The target was the DUF1934 domain-containing protein from Eggerthia catenaformis.

Target sequence: MNKQIHYKAIFQNNQNQNKVEYCRIGNYEYQESLHHLSFDIEETPVHISYNEHQVKLVHGTSELNFKKDIEIANSYQTPYGNIEMISKIRNMKADDHKLHLIYDLYQDNHLITTVYLLVKFEDIHS

Starting nanobody, numbered sequentially along the chain: QVQLQESGGGLVQAGGSLRLSCAASGSRFSVTDAGWYRQAPGKQREFVAISTLIPIAFAGSVKGRFTISRDNAKNTVYLQMNSLEPEDTAVYYCNVELKRRGYWGQGTQVTVSA

Backbone model:
Amino acid sequence: MNKQIHYKAIFQNNQNQNKVEYCRIGNYEYQESLHHLSFDIEETPVHISYNEHQVKLVHGTSELNFKKDIEIANSYQTPYGNIEMISKIRNMKADDHKLHLIYDLYQDNHLITTVYLLVKFEDIHS
Amino acid sequence: QVQLQESGGGLVQAGGSLRLSCAASGSRFSVTDAGWYRQAPGKQREFVAISTLIPIAFAGSVKGRFTISRDNAKNTVYLQMNSLEPEDTAVYYCNVELKRRGYWGQGTQVTVSA
């Protein structure tokens, strides 16, 4: 089902912030007890799967996984090898209209970044 | 044609700071992924920092000293390097993704003297 998707992320590392914001038409499905969002940013596919307990974020061929109350080990692919990261949900609110995820990424037991992600989606007027 | 312009390298004393810039031009598409890599003499190119739509990450040797930022309106990615050490001496390369294609800069020299 096509939806208008608003994607906003704020990346906090040390004393710097990086912000991205996109509005795109994408696809929404509820399947296997997960909300699935699919859209493109600059022709790069993005897929987000979530429920009240877990999130998977996919950008191109690389992914990060998150589970509530658990640290997850991730191997994020780059052209020069994999970056090993631990993901931890700081806070999450999720339903059939939005995902609001605050998560931490650690490398070698050090907090590298906190990300404030808000994804909202709504029906297309037609 | 996409072109990358790296700038901000130079000579600096240990403990100093430099800010590298990587500006992409010649495309209507925004940078989605960007990274900084470096190559010291006689060594292989190594990862320094990456900024994507999903994670930001750093090499262990630069954590807490380097930060990465971006200005999507200018298609420019920055690497702020603080508390520089002689071991940070290298040619620094940016790598960006535009419209699912990767592009490499030609490199900028950073030299940190004792």

All structures and effects on binding described here were computed, and none was measured.

## Round 1

Leucine in place of the binder's Phe58 (CDR2), with tyrosine in place of Arg100 (CDR3), was predicted to be harmful. Neither this variant nor the starting design could be placed reliably on the target, so contacts offered no explanation. The starting design remained the running best.

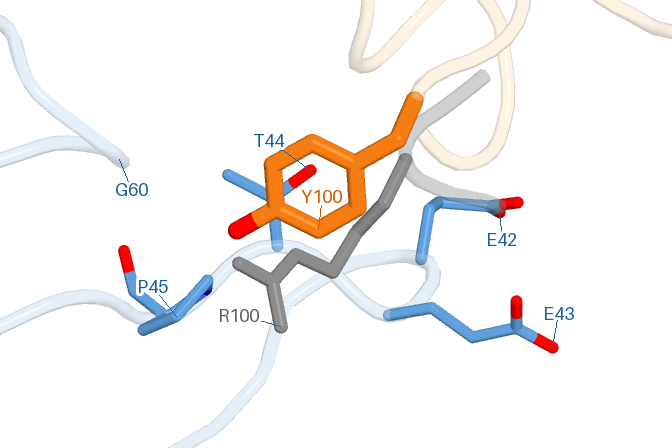
Tyrosine in place of Arg100 near target Glu42, Glu43 and Thr44, with the old side chain gray, the new one orange and target residues blue. In every panel, a dashed line is a polar contact in that particular model; a bond that most other predictions lack is treated as absent in the text.

## Round 2

Isoleucine in place of Leu53 (CDR2) was expected to enhance affinity and was kept. A credible pose emerged, with Ile53 lying against target Tyr22 and His59 and its backbone hydrogen-bonded to target Tyr7. Both side chains are hydrophobic and equal in size, so isoleucine's branching nearer the backbone probably fitted better.

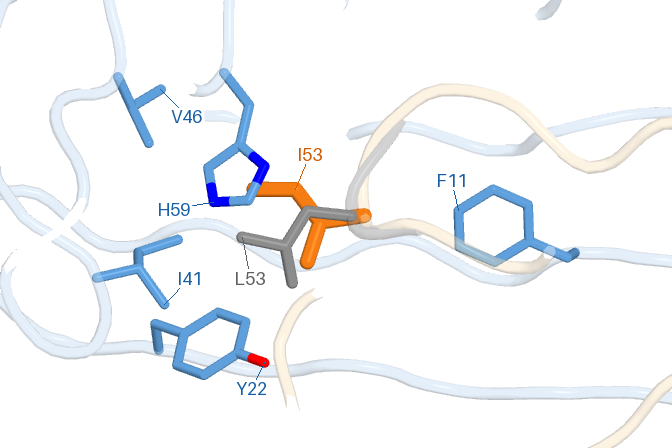
Isoleucine in place of Leu53, with target Tyr22, Ile41, Val46 and His59.

## Round 3

With isoleucine in place of Thr52 and glutamate in place of Ala57, both in CDR2, the design underperformed badly in silico and was dropped. The old residues had touched target Tyr76 and Ile83, respectively; the variant had no dependable pose. Crowding or a charge beside hydrophobic surface could have been responsible.

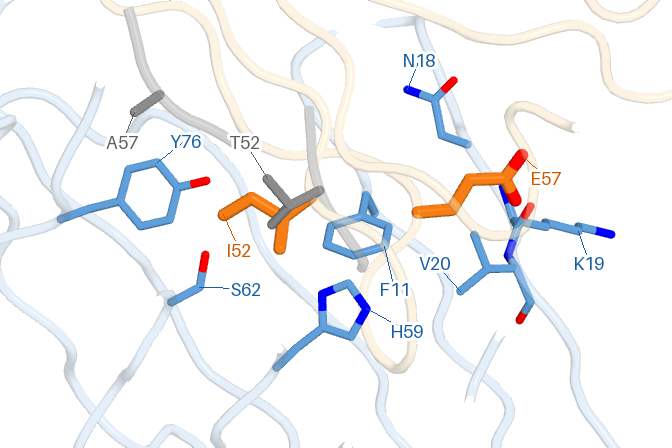
Isoleucine in place of Thr52 and glutamate in place of Ala57, overlaid on the earlier pose, with target Phe11, His59 and Tyr76.

## Round 4

Lysine in place of Phe29 (CDR1) and glutamine in place of Arg100 were together predicted to be harmless, though not helpful, and were not kept. Lys29 formed a salt bridge with target Glu43 while the binder's Lys99 lost its own, perhaps an even exchange. Gln100 stayed against target Thr44 and hydrogen-bonded to the Glu43 backbone.

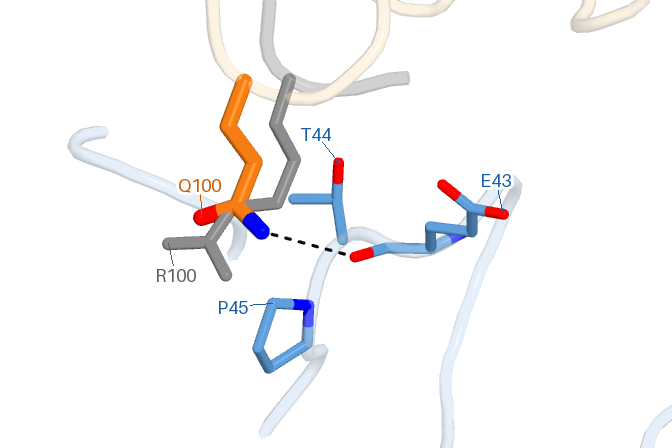
Glutamine in place of Arg100, with target Glu43, Thr44 and Pro45.

## Round 5

Threonine in place of Ile53, with leucine in place of Ile56 (CDR2), was expected to reduce affinity sharply and was discarded. Ile53 had rested against target Tyr22 and His59, and Ile56 against target Phe11, but the pose now became uncertain. Threonine's smaller, polar side chain may have suited those rings poorly, although either mutation could have contributed.

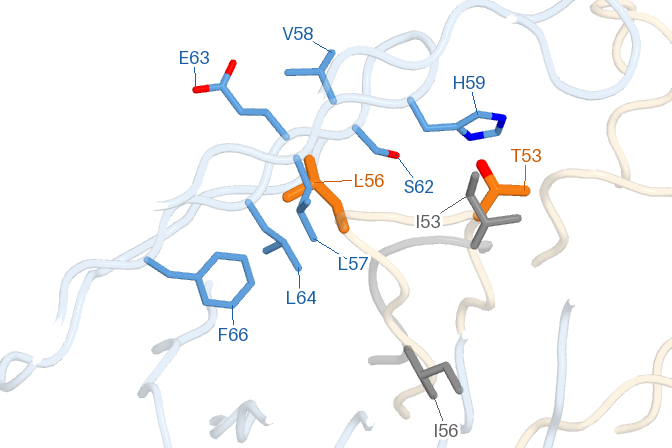
Threonine in place of Ile53 and leucine in place of Ile56, overlaid on the earlier pose, with target Leu57, His59 and Leu64.

## Round 6

The design with phenylalanine in place of Ile54 (CDR2) and valine in place of Leu98 (CDR3) far outperformed the running best in silico and replaced it. Phe54 retained target Leu57, Val58 and His59 and a backbone hydrogen bond to Tyr103, trading Leu64 for Tyr7 and Tyr76. Position 98 made no persistent contact before or after. The ring's broader surface was thus the likelier cause, though it was not tested alone.

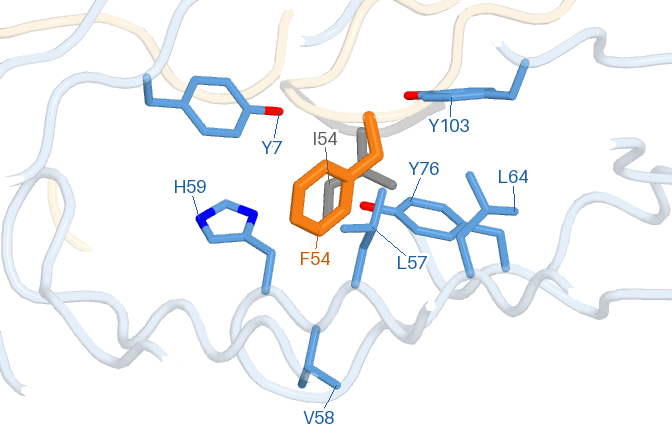
Phenylalanine in place of Ile54, with target Tyr7, Leu57, His59 and Tyr76.

## Round 7

Glycine in place of Asp33 (CDR1) and tyrosine in place of Ile53 were predicted to be very harmful and were rejected. Asp33 had only grazed target His59, whereas Ile53 had contacted Tyr7, Tyr22 and His59. No reliable pose remained. Tyrosine may have been too bulky, or glycine may have loosened its loop.

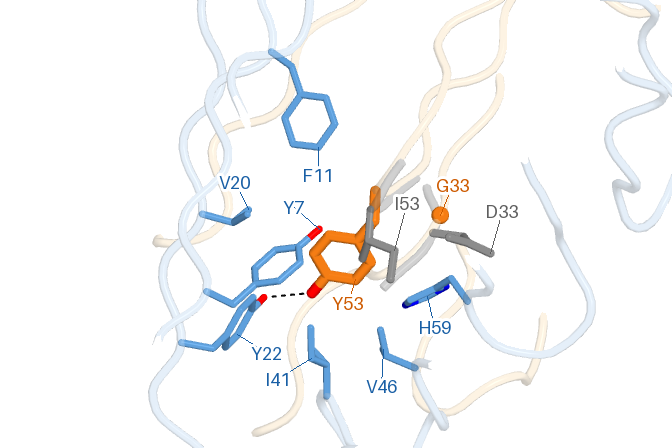
Tyrosine in place of Ile53 and glycine in place of Asp33, with target Tyr7, Tyr22 and His59.

## Round 8

Threonine in place of Pro55 (CDR2), with glycine in place of Arg100, was expected to leave affinity about unchanged, and the running best stood. Threonine met target Tyr76 and Met85 as proline had, suggesting that proline's rigidity was dispensable. Arg100 had only brushed target Glu42 through Pro45, so glycine had little to lose.

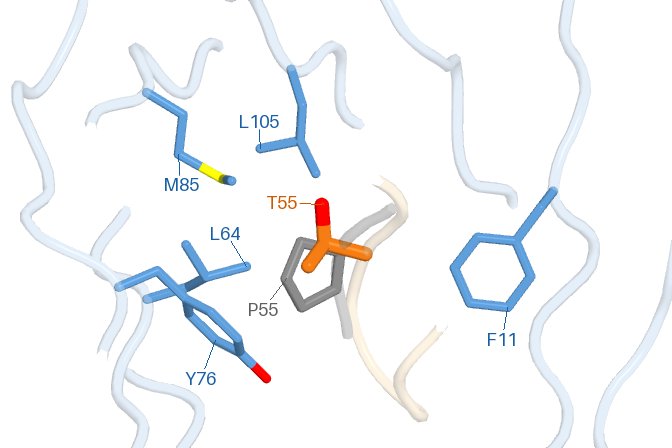
Threonine in place of Pro55, with target Tyr76 and Met85.

## Round 9

Arginine in place of Pro55 and tyrosine in place of Phe58 were predicted to be helpful, and both were carried forward. Arg55 left target Met85, stayed against Tyr76, and hydrogen-bonded to Ser62 and the Glu63 backbone. Tyr58 preserved phenylalanine's contact with target Ile112 and backbone bond to Gln107. Arginine's polar reach was a plausible cause, but the binder's framework also gained contacts with target Thr78 and Tyr80.

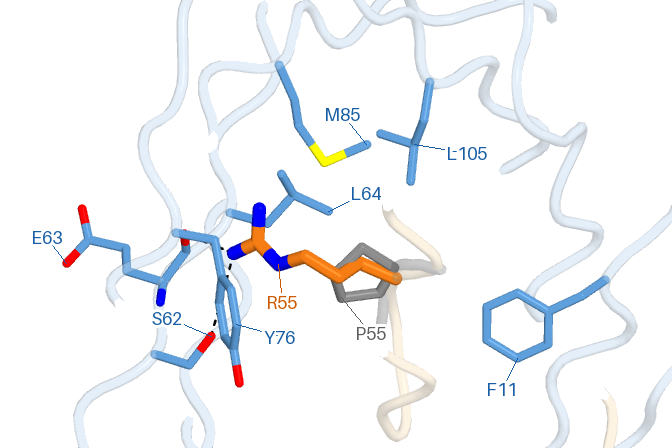
Arginine in place of Pro55, with target Ser62, Glu63, Tyr76 and Met85.

## Round 10

Valine in place of Ile56 and methionine in place of Tyr58 performed about as well as the running best in silico and were not adopted. Val56 kept target Phe11 and picked up Ile112, which position 58 gave up, possibly balancing the loss. The bond to target Gln107 survived, as it came from the binder's backbone.

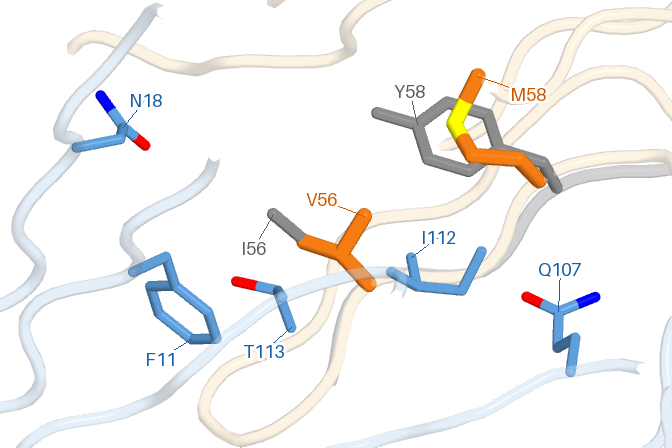
Valine in place of Ile56 and methionine in place of Tyr58, with target Phe11, Gln107 and Ile112.

## Round 11

Leucine in place of Thr52 was expected to reduce affinity and was set aside. Threonine had lightly touched target Phe11 and Tyr76; leucine pressed against Tyr76. Meanwhile, binder Ile53 lost side-chain contact with target Tyr7, and binder Phe54 exchanged target Ser62 and Leu64 for Tyr7. The extra bulk probably displaced these neighbors.

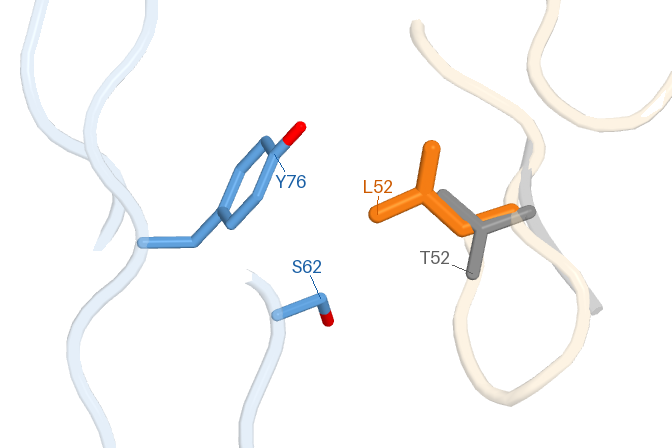
Leucine in place of Thr52, with target Ser62 and Tyr76.

## Round 12

With phenylalanine in place of Ala57 and methionine in place of Tyr58, the design underperformed in silico and was not kept. Alanine had touched only target Met85; the ring added Tyr76, Ile83 and Gln107, while Met58 preserved tyrosine's contacts. Binder Ile53 and Phe54 each lost a contact, suggesting that the loop had shifted.

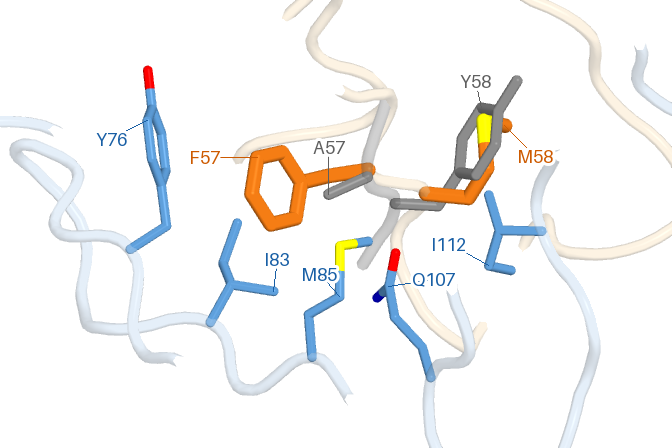
Phenylalanine in place of Ala57 and methionine in place of Tyr58, with target Tyr76, Ile83, Met85 and Ile112.

## Round 13

Glutamine in place of Phe54, with proline in place of Lys99 (CDR3), was predicted to be harmful and was dropped. Gln54 hydrogen-bonded to target Ser62 and the Leu57 backbone but lost Val58, Glu63 and Leu64. Pro99 kept target Glu43 and added Glu42. Polar bonds may have been poor compensation for the ring's packing, though proline could have shared the blame.

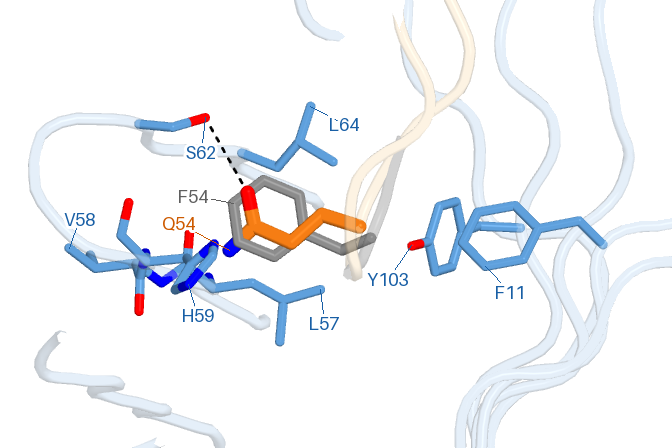
Glutamine in place of Phe54, with target Leu57, Val58, Ser62 and Leu64.

## Round 14

Glycine in place of Lys99 and aspartate in place of Gly102 (CDR3) were expected to enhance affinity, giving a new running best. Position 99 exchanged contact with target Glu43 for a backbone hydrogen bond to Thr44; position 102 had no lasting contact in either design. Binder Ser30 gained hydrogen bonds to target Arg24 and Glu42. Glycine's flexibility may have let the loops settle, but its effect was not isolated.

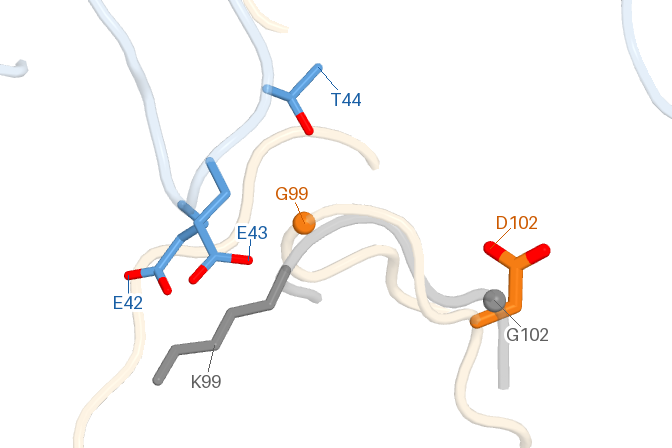
Glycine in place of Lys99 and aspartate in place of Gly102, with target Glu42, Glu43 and Thr44.

## Round 15

Phenylalanine in place of Ala57, this time alone, underperformed in silico and was rejected. It extended from target Met85 to Tyr76 and Ile83, while framework Lys63 of the binder lost its hydrogen bond to target His110 and bonded to the Gln107 backbone instead. The ring was probably too large despite its added contacts.

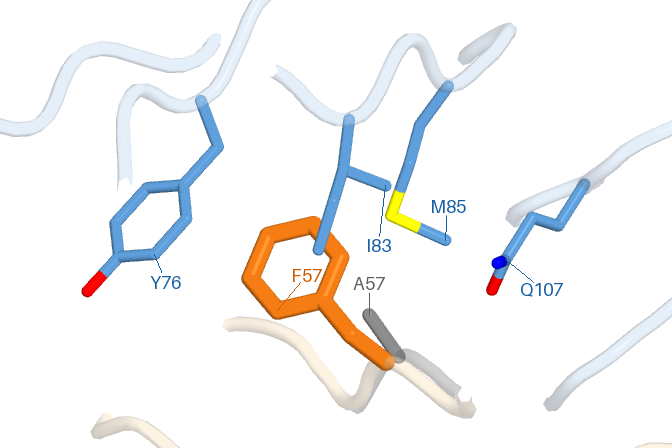
Phenylalanine in place of Ala57, with target Tyr76, Ile83 and Met85.

## Round 16

Isoleucine in place of both Phe29 and Thr32 (CDR1) was predicted to be harmful and was not retained. Position 29 still only skimmed target Glu42, and Ile32 added Glu42 to threonine's contacts with Ile41 and His59. Binder Ser30 and Lys63 lost their bonds to target Arg24 and His110, which may explain the decline.

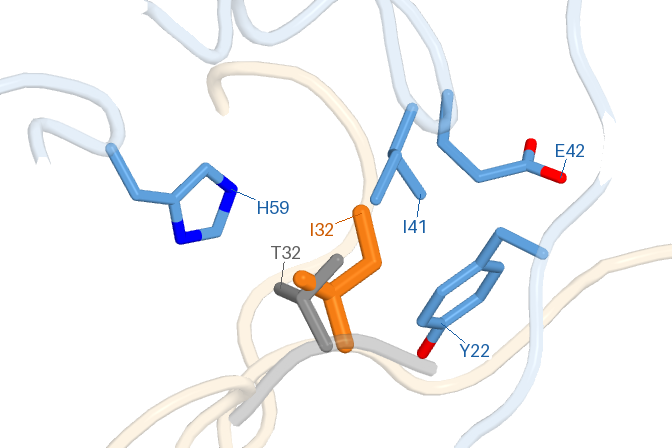
Isoleucine in place of Thr32, with target Ile41, Glu42 and His59.

## What the predictions favored

The round 14 design was best overall, with a confidently modelled interface and far better predicted binding than the start. It carried Ile53, Phe54, Arg55, Tyr58, Val98, Gly99 and Asp102.

Final sequence: QVQLQESGGGLVQAGGSLRLSCAASGSRFSVTDAGWYRQAPGKQREFVAISTIFRIAYAGSVKGRFTISRDNAKNTVYLQMNSLEPEDTAVYYCNVEVGRRDYWGQGTQVTVSA

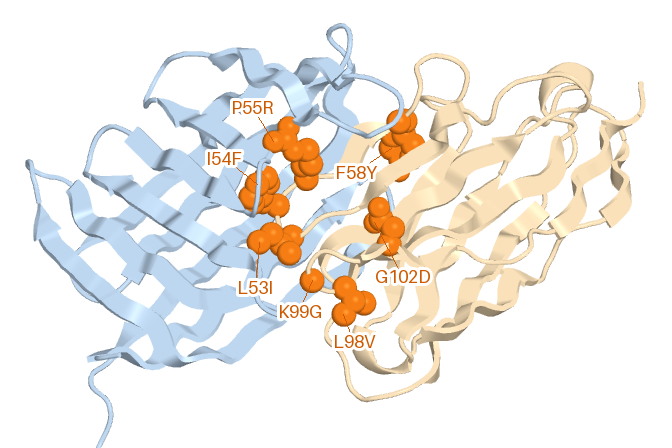
The final complex, with the target pale blue, the binder pale orange and side chains differing from the start as orange spheres.

CDR2 carried the core of the interface, against the target's strands. The predictions favored isoleucine at binder position 53, among target Tyr7, Tyr22, Ile41, Val46 and His59, and an aromatic ring at 54, beside target Leu57 and Leu64. Designs also fared well with a long hydrogen-bond donor at 55, reaching target Ser62 and Glu63, and hydrophobic side chains at 56 and 58, near target Phe11 and Ile112. At the edge, they favored hydrogen bonds from binder Ser30 and Gly99 to target Arg24 and Thr44, while position 100 appeared tolerant.

The predictions argued against larger side chains at 52 and 57, even ones that added contacts. From paired mutations, and so less certainly, they also disfavored threonine or tyrosine at 53 and glutamine at 54.